# Fitting a helical minibinder to the protease Prp

The starting design is an 80-residue minibinder with four helices, and it has no reliably defined position on its target, the ribosomal processing cysteine protease Prp from the Terrabacteria group. None of these binders has been made or tested; structures and binding effects alike are predictions.

Target sequence: MIKVFIKNNSITLKGHANFADYGKDIVCASVSSIIITSVNNMMSIDEDAVKYSDDGNTLIVEIVKEDKLVYRLFDNLKELLTDLSKDYPKNIRIESEE

Starting binder: MKLVEAFLKEIEKQLTPEQRERNAAAFEEAKKLFEEQEKLIASEEIFPDELKKISRKAVAIVIKLAEENGIYISFSSLLR

Here is the predicted structure of the unmutated complex.
Amino acid sequence: MIKVFIKNNSITLKGHANFADYGKDIVCASVSSIIITSVNNMMSIDEDAVKYSDDGNTLIVEIVKEDKLVYRLFDNLKELLTDLSKDYPKNIRIESEE
Amino acid sequence: MKLVEAFLKEIEKQLTPEQRERNAAAFEEAKKLFEEQEKLIASEEIFPDELKKISRKAVAIVIKLAEENGIYISFSSLLR
């Protein structure tokens, strides 16, 4: 299971990233696609406005500058992950305190 | 380029020549959608609904490719 912690200016994902034996994990492929494309888009606006890190267990995407367009793209990332959790509720869960 | 090109290259690397040929049209469609997404962002007039639709289409193609071909996607291999 992938757990997604959503905050105003950061998203943290924890889960299967370090498991060699995931085989046909469509949720992992979906999450990877969403994160990579979203980070790429934010970096195309301002390479210094977003930071990301992955230590194999925890992936963090963090907004470090206030940029209107970058935050709009970050909101889009939140929506994509939320939609994914509705499609695969057994495999991905949003754990934010809204 | 950067992360999207590396991502697509990693997926392509895991395909056999036969799988690459079979999925060539899907790969080109995904590339086109990612390029359209980048153009929309660059235009300074980001329309939330359009960006979301393009993003969902591009992601759906990649998911289908991964599912049909048993592809492994790792964050750590793409962050280098």
């Amino acid at each position: 299971m992938i757990k997604v912690f959503i905050k105003n200016n950061s998203i943290t994902l924890k889960g299967h990233a370090n498991f060699a034996d995931y085989g046909k994990d469509i949720v992992c492929a979906s999450v990877s696609s969403i994160i990579i494309t979203s980070v790429n888009n934010m970096m195309s606006i301002d390479e210094d406005a977003v930071k990301y890190s992955d230590d194999g267990n925890t992936l963090i995407v963090e907004i470090v500058k206030e940029d209107k367009l970058v935050y709009r793209l970050f909101d889009n990332l939140k929506e994509l992950l939320t939609d994914l959790s509705k499609d695969y509720p057994k495999n991905i869960r949003i754990e934010s305190e809204e | 380029m950067k992360l999207v090109e590396a991502f697509l290259k990693e997926i392509e690397k895991q395909l056999t020549p036969e799988q690459r040929e079979r999925n060539a049209a899907a790969f080109e469609e995904a590339k086109k959608l990612f390029e359209e997404q980048e153009k929309l962002i660059a235009s300074e007039e980001i329309f939330p609904d359009e960006l979301k639709k393009i993003s969902r289409k591009a992601v759906a193609i990649v998911i289908k490719l991964a599912e049909e071909n048993g592809i492994y996607i790792s964050f750590s291999s793409l962050l280098r």

Each mutant is built on and compared with the baseline, the best design so far. Edits are always to the binder, and residues of Prp are marked as the target's.

## Helices 3 and 4

P48D with F75Y gets a predicted call of better. The binder now settles into a defined position. D48, in helix 3, forms a salt bridge with target R72 and rests against target N76. Y75, in helix 4, lies against target S32 and L59 and hydrogen-bonds to target S32 and the backbone of G15. Both edits add polar groups that find partners, so either could be responsible. This mutant becomes the baseline.

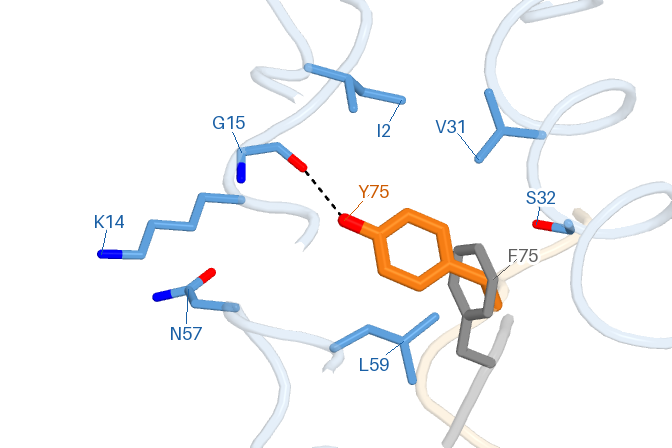
F75Y near target G15, S32 and L59, with the old side chain gray, the new one orange and target residues blue. Each close-up shows one of several predicted models, with close polar atoms joined by dashes; the description keeps to bonds found in a majority of the models.

## Helix 1 and the contacts around target S32

The mutant F7A with I71M is classed as strongly affinity-reducing in the prediction. It loses its defined placement. F7, in helix 1, covered target S33 and I36, whereas loop residue I71 only grazed target G23. Removing the ring is the likelier cause, though the edits are not separated.

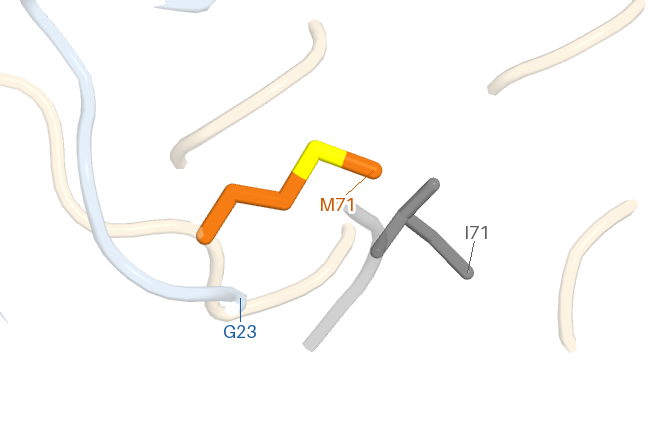
I71M beside target G23, with the mutant laid onto the baseline's pose.

For L3Q with Y75L, the predicted binding outlook is negative. Again the binder cannot be placed with confidence. L3, in helix 1, sat against target V39 and N40, and glutamine is a more polar occupant for that spot. Leucine at 75 gives up both ring and hydroxyl. Either change could loosen the fit.

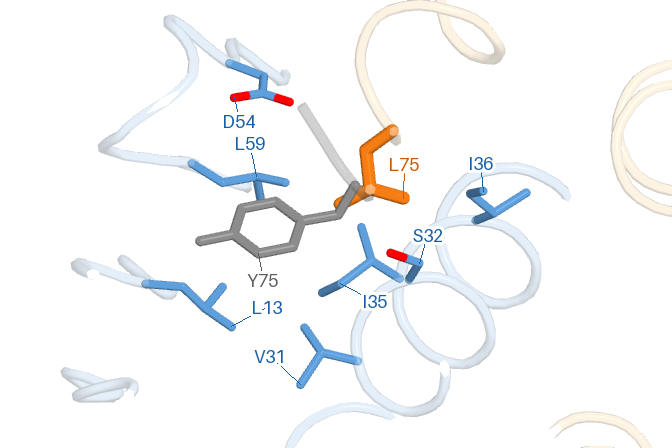
Y75L among target S32, I35, I36 and L59.

L3K with F7L is evaluated next, and its predicted effect on binding is neutral. K3 keeps leucine's contacts, reaches target M43 and hydrogen-bonds to target Y52, its long carbon chain apparently standing in for a hydrophobic residue. L7 holds target I36 but lets go of S33. Gains and losses may cancel, and the baseline stays.

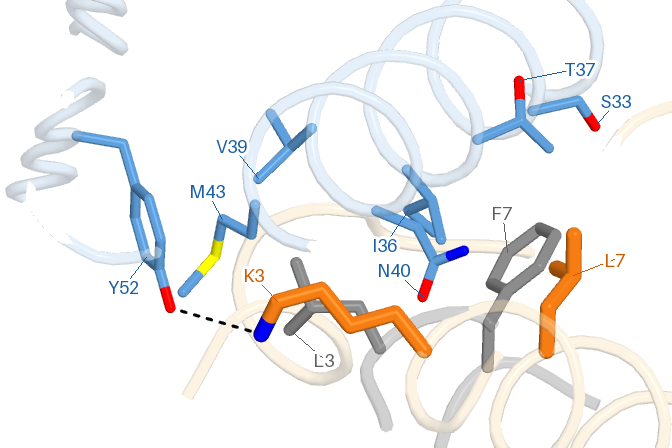
L3K and F7L with target S33, I36, V39, N40, M43 and Y52.

Following Q37L and I73F, the complex shows impaired binding in the model. No dependable pose emerges. Q37, in helix 2, hydrogen-bonded to target N41, which a leucine side chain cannot do. Loop residue I73 nestled against target A29, where a ring may be too bulky.

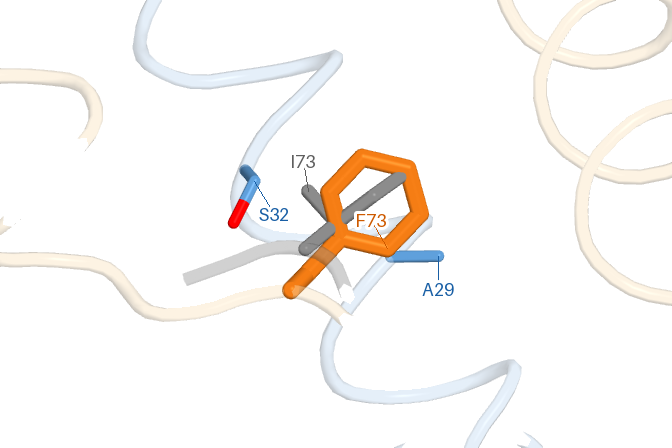
I73F next to target A29 and S32.

Y72N with L78V draws a predicted call of far better. Loop residue 72 gives up its contact with target Y22 and just brushes target G23, while V78 in helix 4 touches target I36 as leucine did. The gains are nearby: I73 makes a backbone hydrogen bond to target S32, and Y75 trades its bond to target G15 for packing against target I35 and I36. The smaller side chains may let this segment seat more closely. Both edits join the baseline.

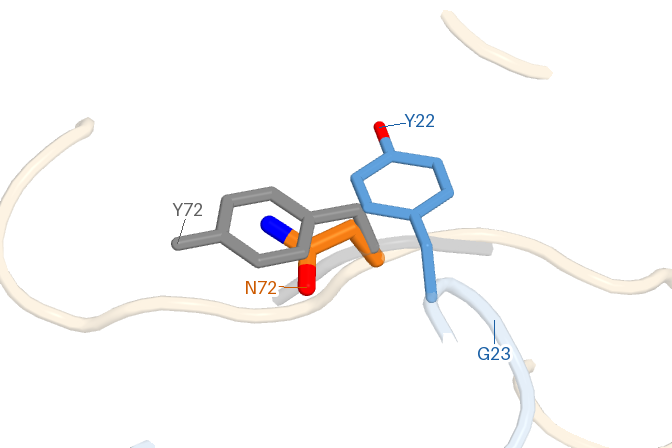
Y72N near target Y22 and G23.

## Along helix 3 and across to target N40

The mutant I63A with E67Q is predicted to be affinity-enhancing. Both helix 3 positions actually touch less: A63 keeps target I26 but leaves A29 and S30, and Q67 only skims target I26. Further along, V59 gains target S30 and I34, and S55 gains target L80. Trimming position 63 plausibly lets the helix lie closer, though removing the charge at 67 may also count. This is the new baseline.

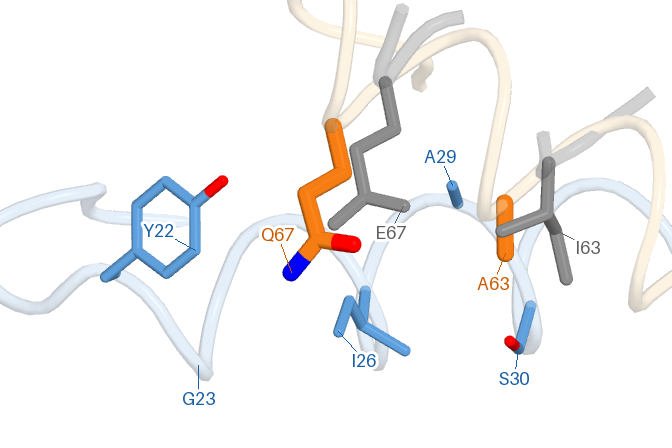
I63A and E67Q facing target I26, A29 and S30.

With L3A, Q37I and L51R, the computed outlook is strongly negative. The binder no longer finds a clear position. Alanine shortens the side chain that met target V39, and isoleucine cannot reproduce Q37's hydrogen bond to target N41. Arginine puts a charge in helix 3 where leucine lightly touched target L73 and N76. Any of the three could contribute.

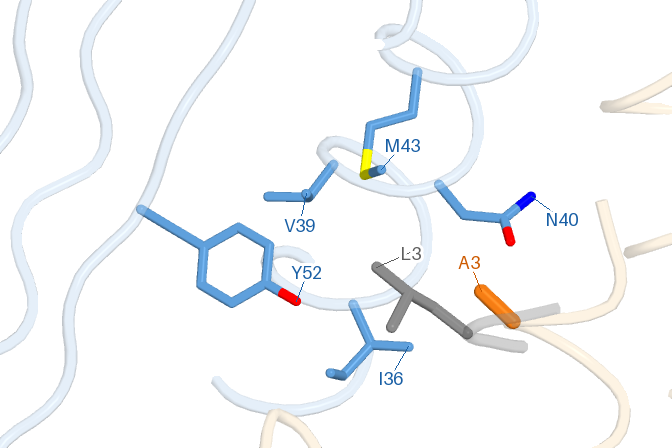
L3A near target V39 and N40, with the mutant laid onto the baseline's pose.

Evaluating M1F, K2Q and D48S gives an unfavorable binding prediction. At the N-terminus, F1 only grazes target N40 and S44, and Q2 loses lysine's backbone hydrogen bond to target N40. S48 holds nothing steadily, so the salt bridge to target R72 is gone. That missing charge pair is the most natural explanation, but it is not isolated.

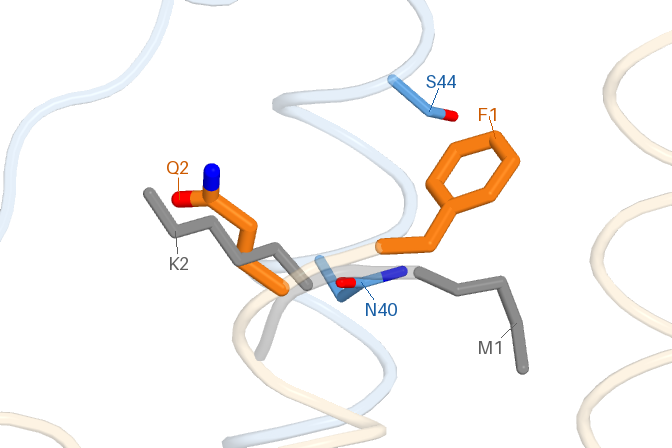
M1F and K2Q near target N40 and S44.

## The loop at 46 and the helices on either side

After I46D and L79F, modelled binding is essentially unchanged. Loop residue I46 lay against target L69 and R72, with a backbone hydrogen bond to the latter. D46 hardly reaches target R72, despite the complementary charge. In helix 4, F79 adds target I35, V39 and D54 to leucine's contacts with I36, Y52 and L59. The wider coverage may offset the loop's loss, and neither edit is kept.

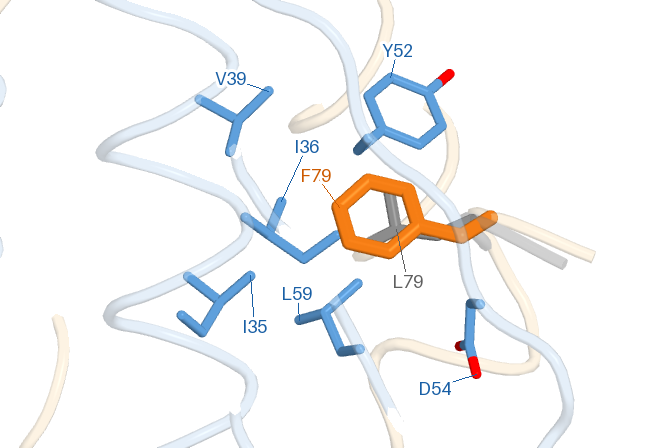
L79F among target I35, I36, V39, Y52, D54 and L59.

For I46W with S55M, the predicted call is no real difference. W46 keeps the backbone bond to target R72 and swaps target L69 for L73. M55 still meets target L80 and adds T37. There seems to be room for larger side chains here without a reward for filling it, so the baseline stands.

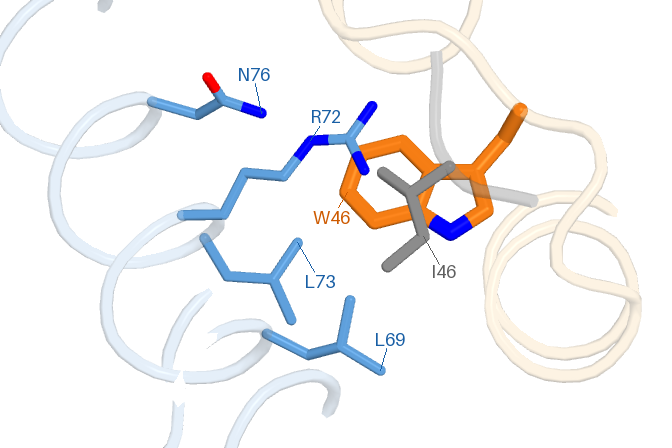
I46W with target L69, R72, L73 and N76.

## Helices 1 and 2 and the loop before helix 4

The mutant K2R, L3I and V4L is classed as affinity-enhancing by the prediction. I3 adds target I36 to its contacts with V39 and N40, although its backbone bond to N40 disappears, as does the one from position 2. L4 keeps its own bond to target N40 but leaves T37. Elsewhere, E38 gains a hydrogen bond to target N40, and D48 one to target N76. The branched isoleucine may suit this hydrophobic patch, but the credit is shared. All three edits carry forward.

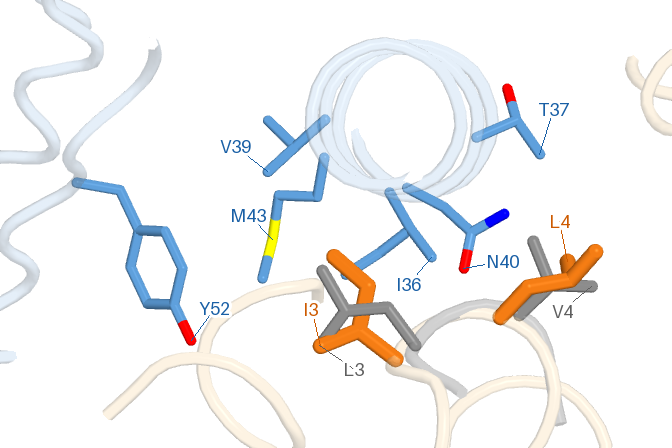
L3I and V4L along target I36, T37, V39 and N40.

F34L, Q37A and I73V together have a strongly negative predicted outlook. L34, in helix 2, still touches target T37, and V73 retains target A29 and the backbone bond to S32. A37, however, loses the hydrogen bond to target N41, and both D48 and K52 come away from target N76. Shrinking three interface side chains may shift the binder, and a new salt bridge from K52 to target D83 does not compensate.

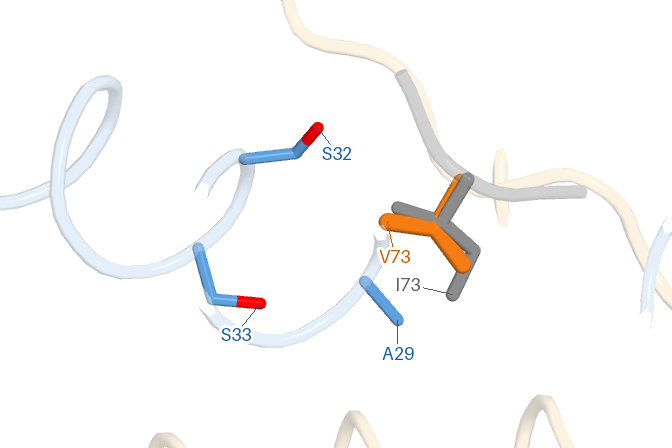
I73V beside target A29, S32 and S33.

Q67K with I71R is assessed as unfavorable for predicted binding. K67 rests against target I26 as glutamine did. I71 had no stable partner, and R71 only just reaches target D25, without forming a salt bridge. Binder S76 even gains a hydrogen bond to target H16, so the contacts do not explain the decline.

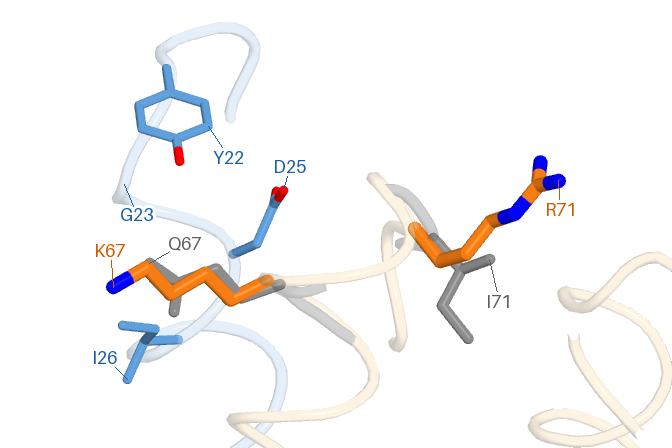
Q67K and I71R near target G23, D25 and I26.

Following F34K and S55L, the modelled complex shows severely impaired binding. The pose becomes uncertain. Lysine replaces the ring that covered target T37, and leucine enlarges the residue against target L80. Since methionine was accommodated at 55, the charge at 34 is the stronger suspect, though branched leucine may fit differently.

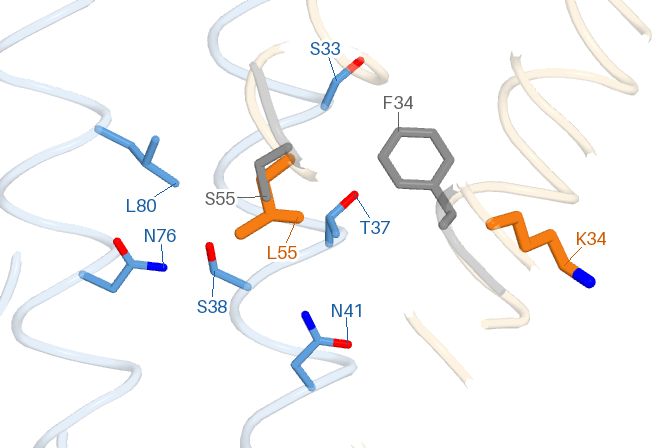
S55L and F34K near target T37, N41 and L80.

## Target E79, I36 and the surrounding surface

K52M with V59K receives a predicted call of worse. In helix 3, M52 keeps lysine's packing against target N76, E79 and L80 but cannot form its salt bridge with E79. K59 retains target S30 and I34, exchanges S33 for L84, and brings a charge into largely nonpolar surroundings. Binder R56 also slips off target L80. Both edits plausibly worsen the chemical match.

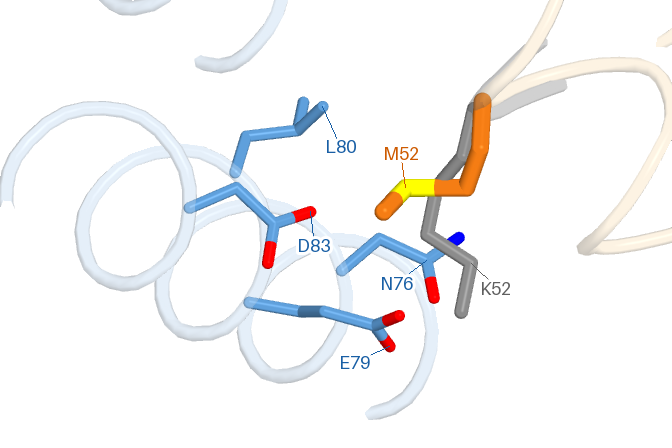
K52M with target N76, E79, L80 and D83.

The mutant L51I, S74F and Y75M is predicted to be affinity-reducing. Position 51 and loop position 74 remain marginal contacts. M75 keeps target I35, I36 and L59 but loses V31, S32 and D54, including the backbone bond to S32. Binder I3 also leaves target I36 and V39. Together with the earlier leucine mutant, this suggests that hydrophobicity alone does not replace the tyrosine.

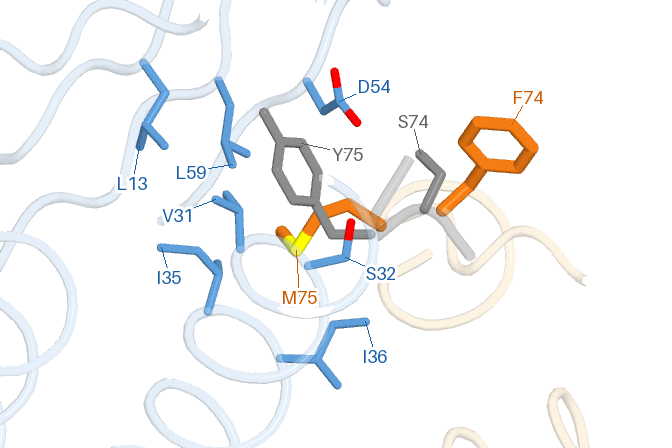
Y75M and S74F near target V31, S32, I35, I36, D54 and L59.

For F34K with I73V, the expected binding outlook is strongly negative. The binder has no trustworthy placement, so the baseline's contacts from F34 to target T37 and from I73 to target A29 and S32 cannot be followed. Valine kept those contacts in an earlier mutant, whereas both lysine mutants lose the pose. That points toward F34K without clearing I73V.

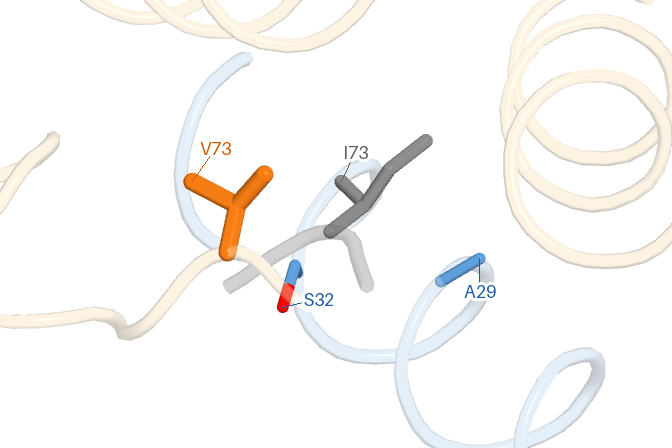
I73V by target A29 and S32, with the mutant laid onto the baseline's pose.

Evaluation of I46R with N72Q returns a very unfavorable binding prediction. R46 loses target L69 and the backbone bond to target R72, whose like charge may repel it. N72 only brushed target D25, while the longer Q72 leans on target Y22, as the original tyrosine did. Binder I3 loses target I36 and V39, and F7 loses target S32, suggesting a shift across the interface.

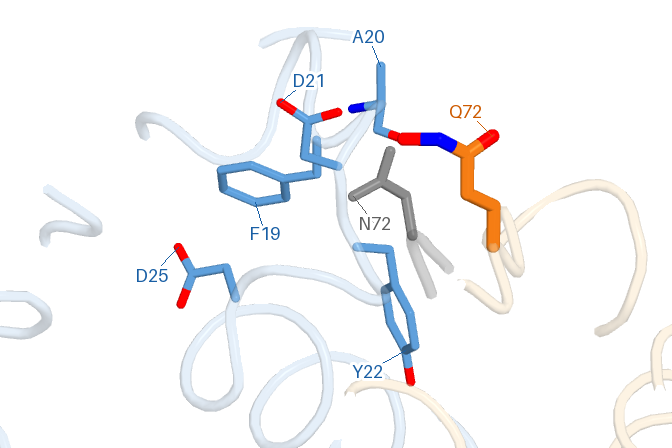
N72Q near target D21, Y22 and D25.

## The resulting complex

The best design carries K2R, L3I, V4L, P48D, I63A, E67Q, Y72N, F75Y and L78V. It is predicted to bind far better than the start, with a confidently modelled interface.

Final binder: MRILEAFLKEIEKQLTPEQRERNAAAFEEAKKLFEEQEKLIASEEIFDDELKKISRKAVAIVAKLAQENGINISYSSVLR

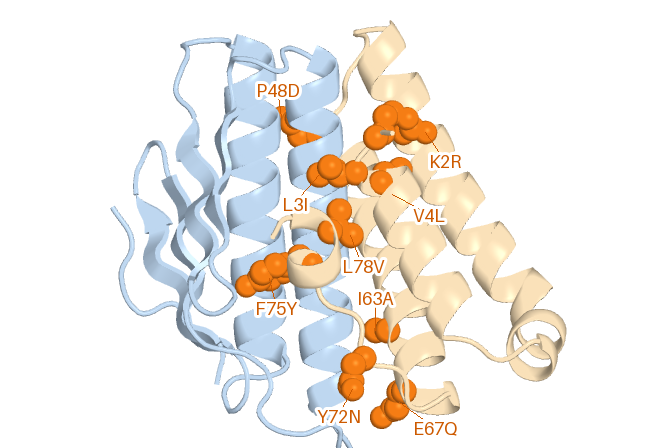
The whole final complex, with the target pale blue, the binder pale orange and side chains that differ from the start as orange spheres.

## What Prp wants from a binder

The predictions favor hydrophobic coverage of the target helix running from I26 to N41. Binder I3, F7, Y75, V78 and L79 converge on target I36, while F34 covers target T37 and V59 meets target I34. Aromatic rings at 34 and 75 look worth keeping, and positions 3 and 7 seem to need more bulk than alanine offers.

Around that core, the predictions favor matched polar partners: binder D48 with target R72 and N76, K52 with target E79, R56 with target D83, and Q37 with target N41. Backbone hydrogen bonds from binder L4, I46, I73 and Y75 to target N40, R72 and S32 complete the arrangement.

Compact residues at binder positions 63, 72 and 78 accompany predicted gains, probably by letting their neighbors sit closer, while extra contacts at 55 and 79 bring no net benefit. The changes to avoid appear to be a positive charge at 34, 46 or 59, a nonpolar residue at 37, and loss of the salt bridges at 48 and 52. Every mutant combines edits, so these single-position preferences remain inferences.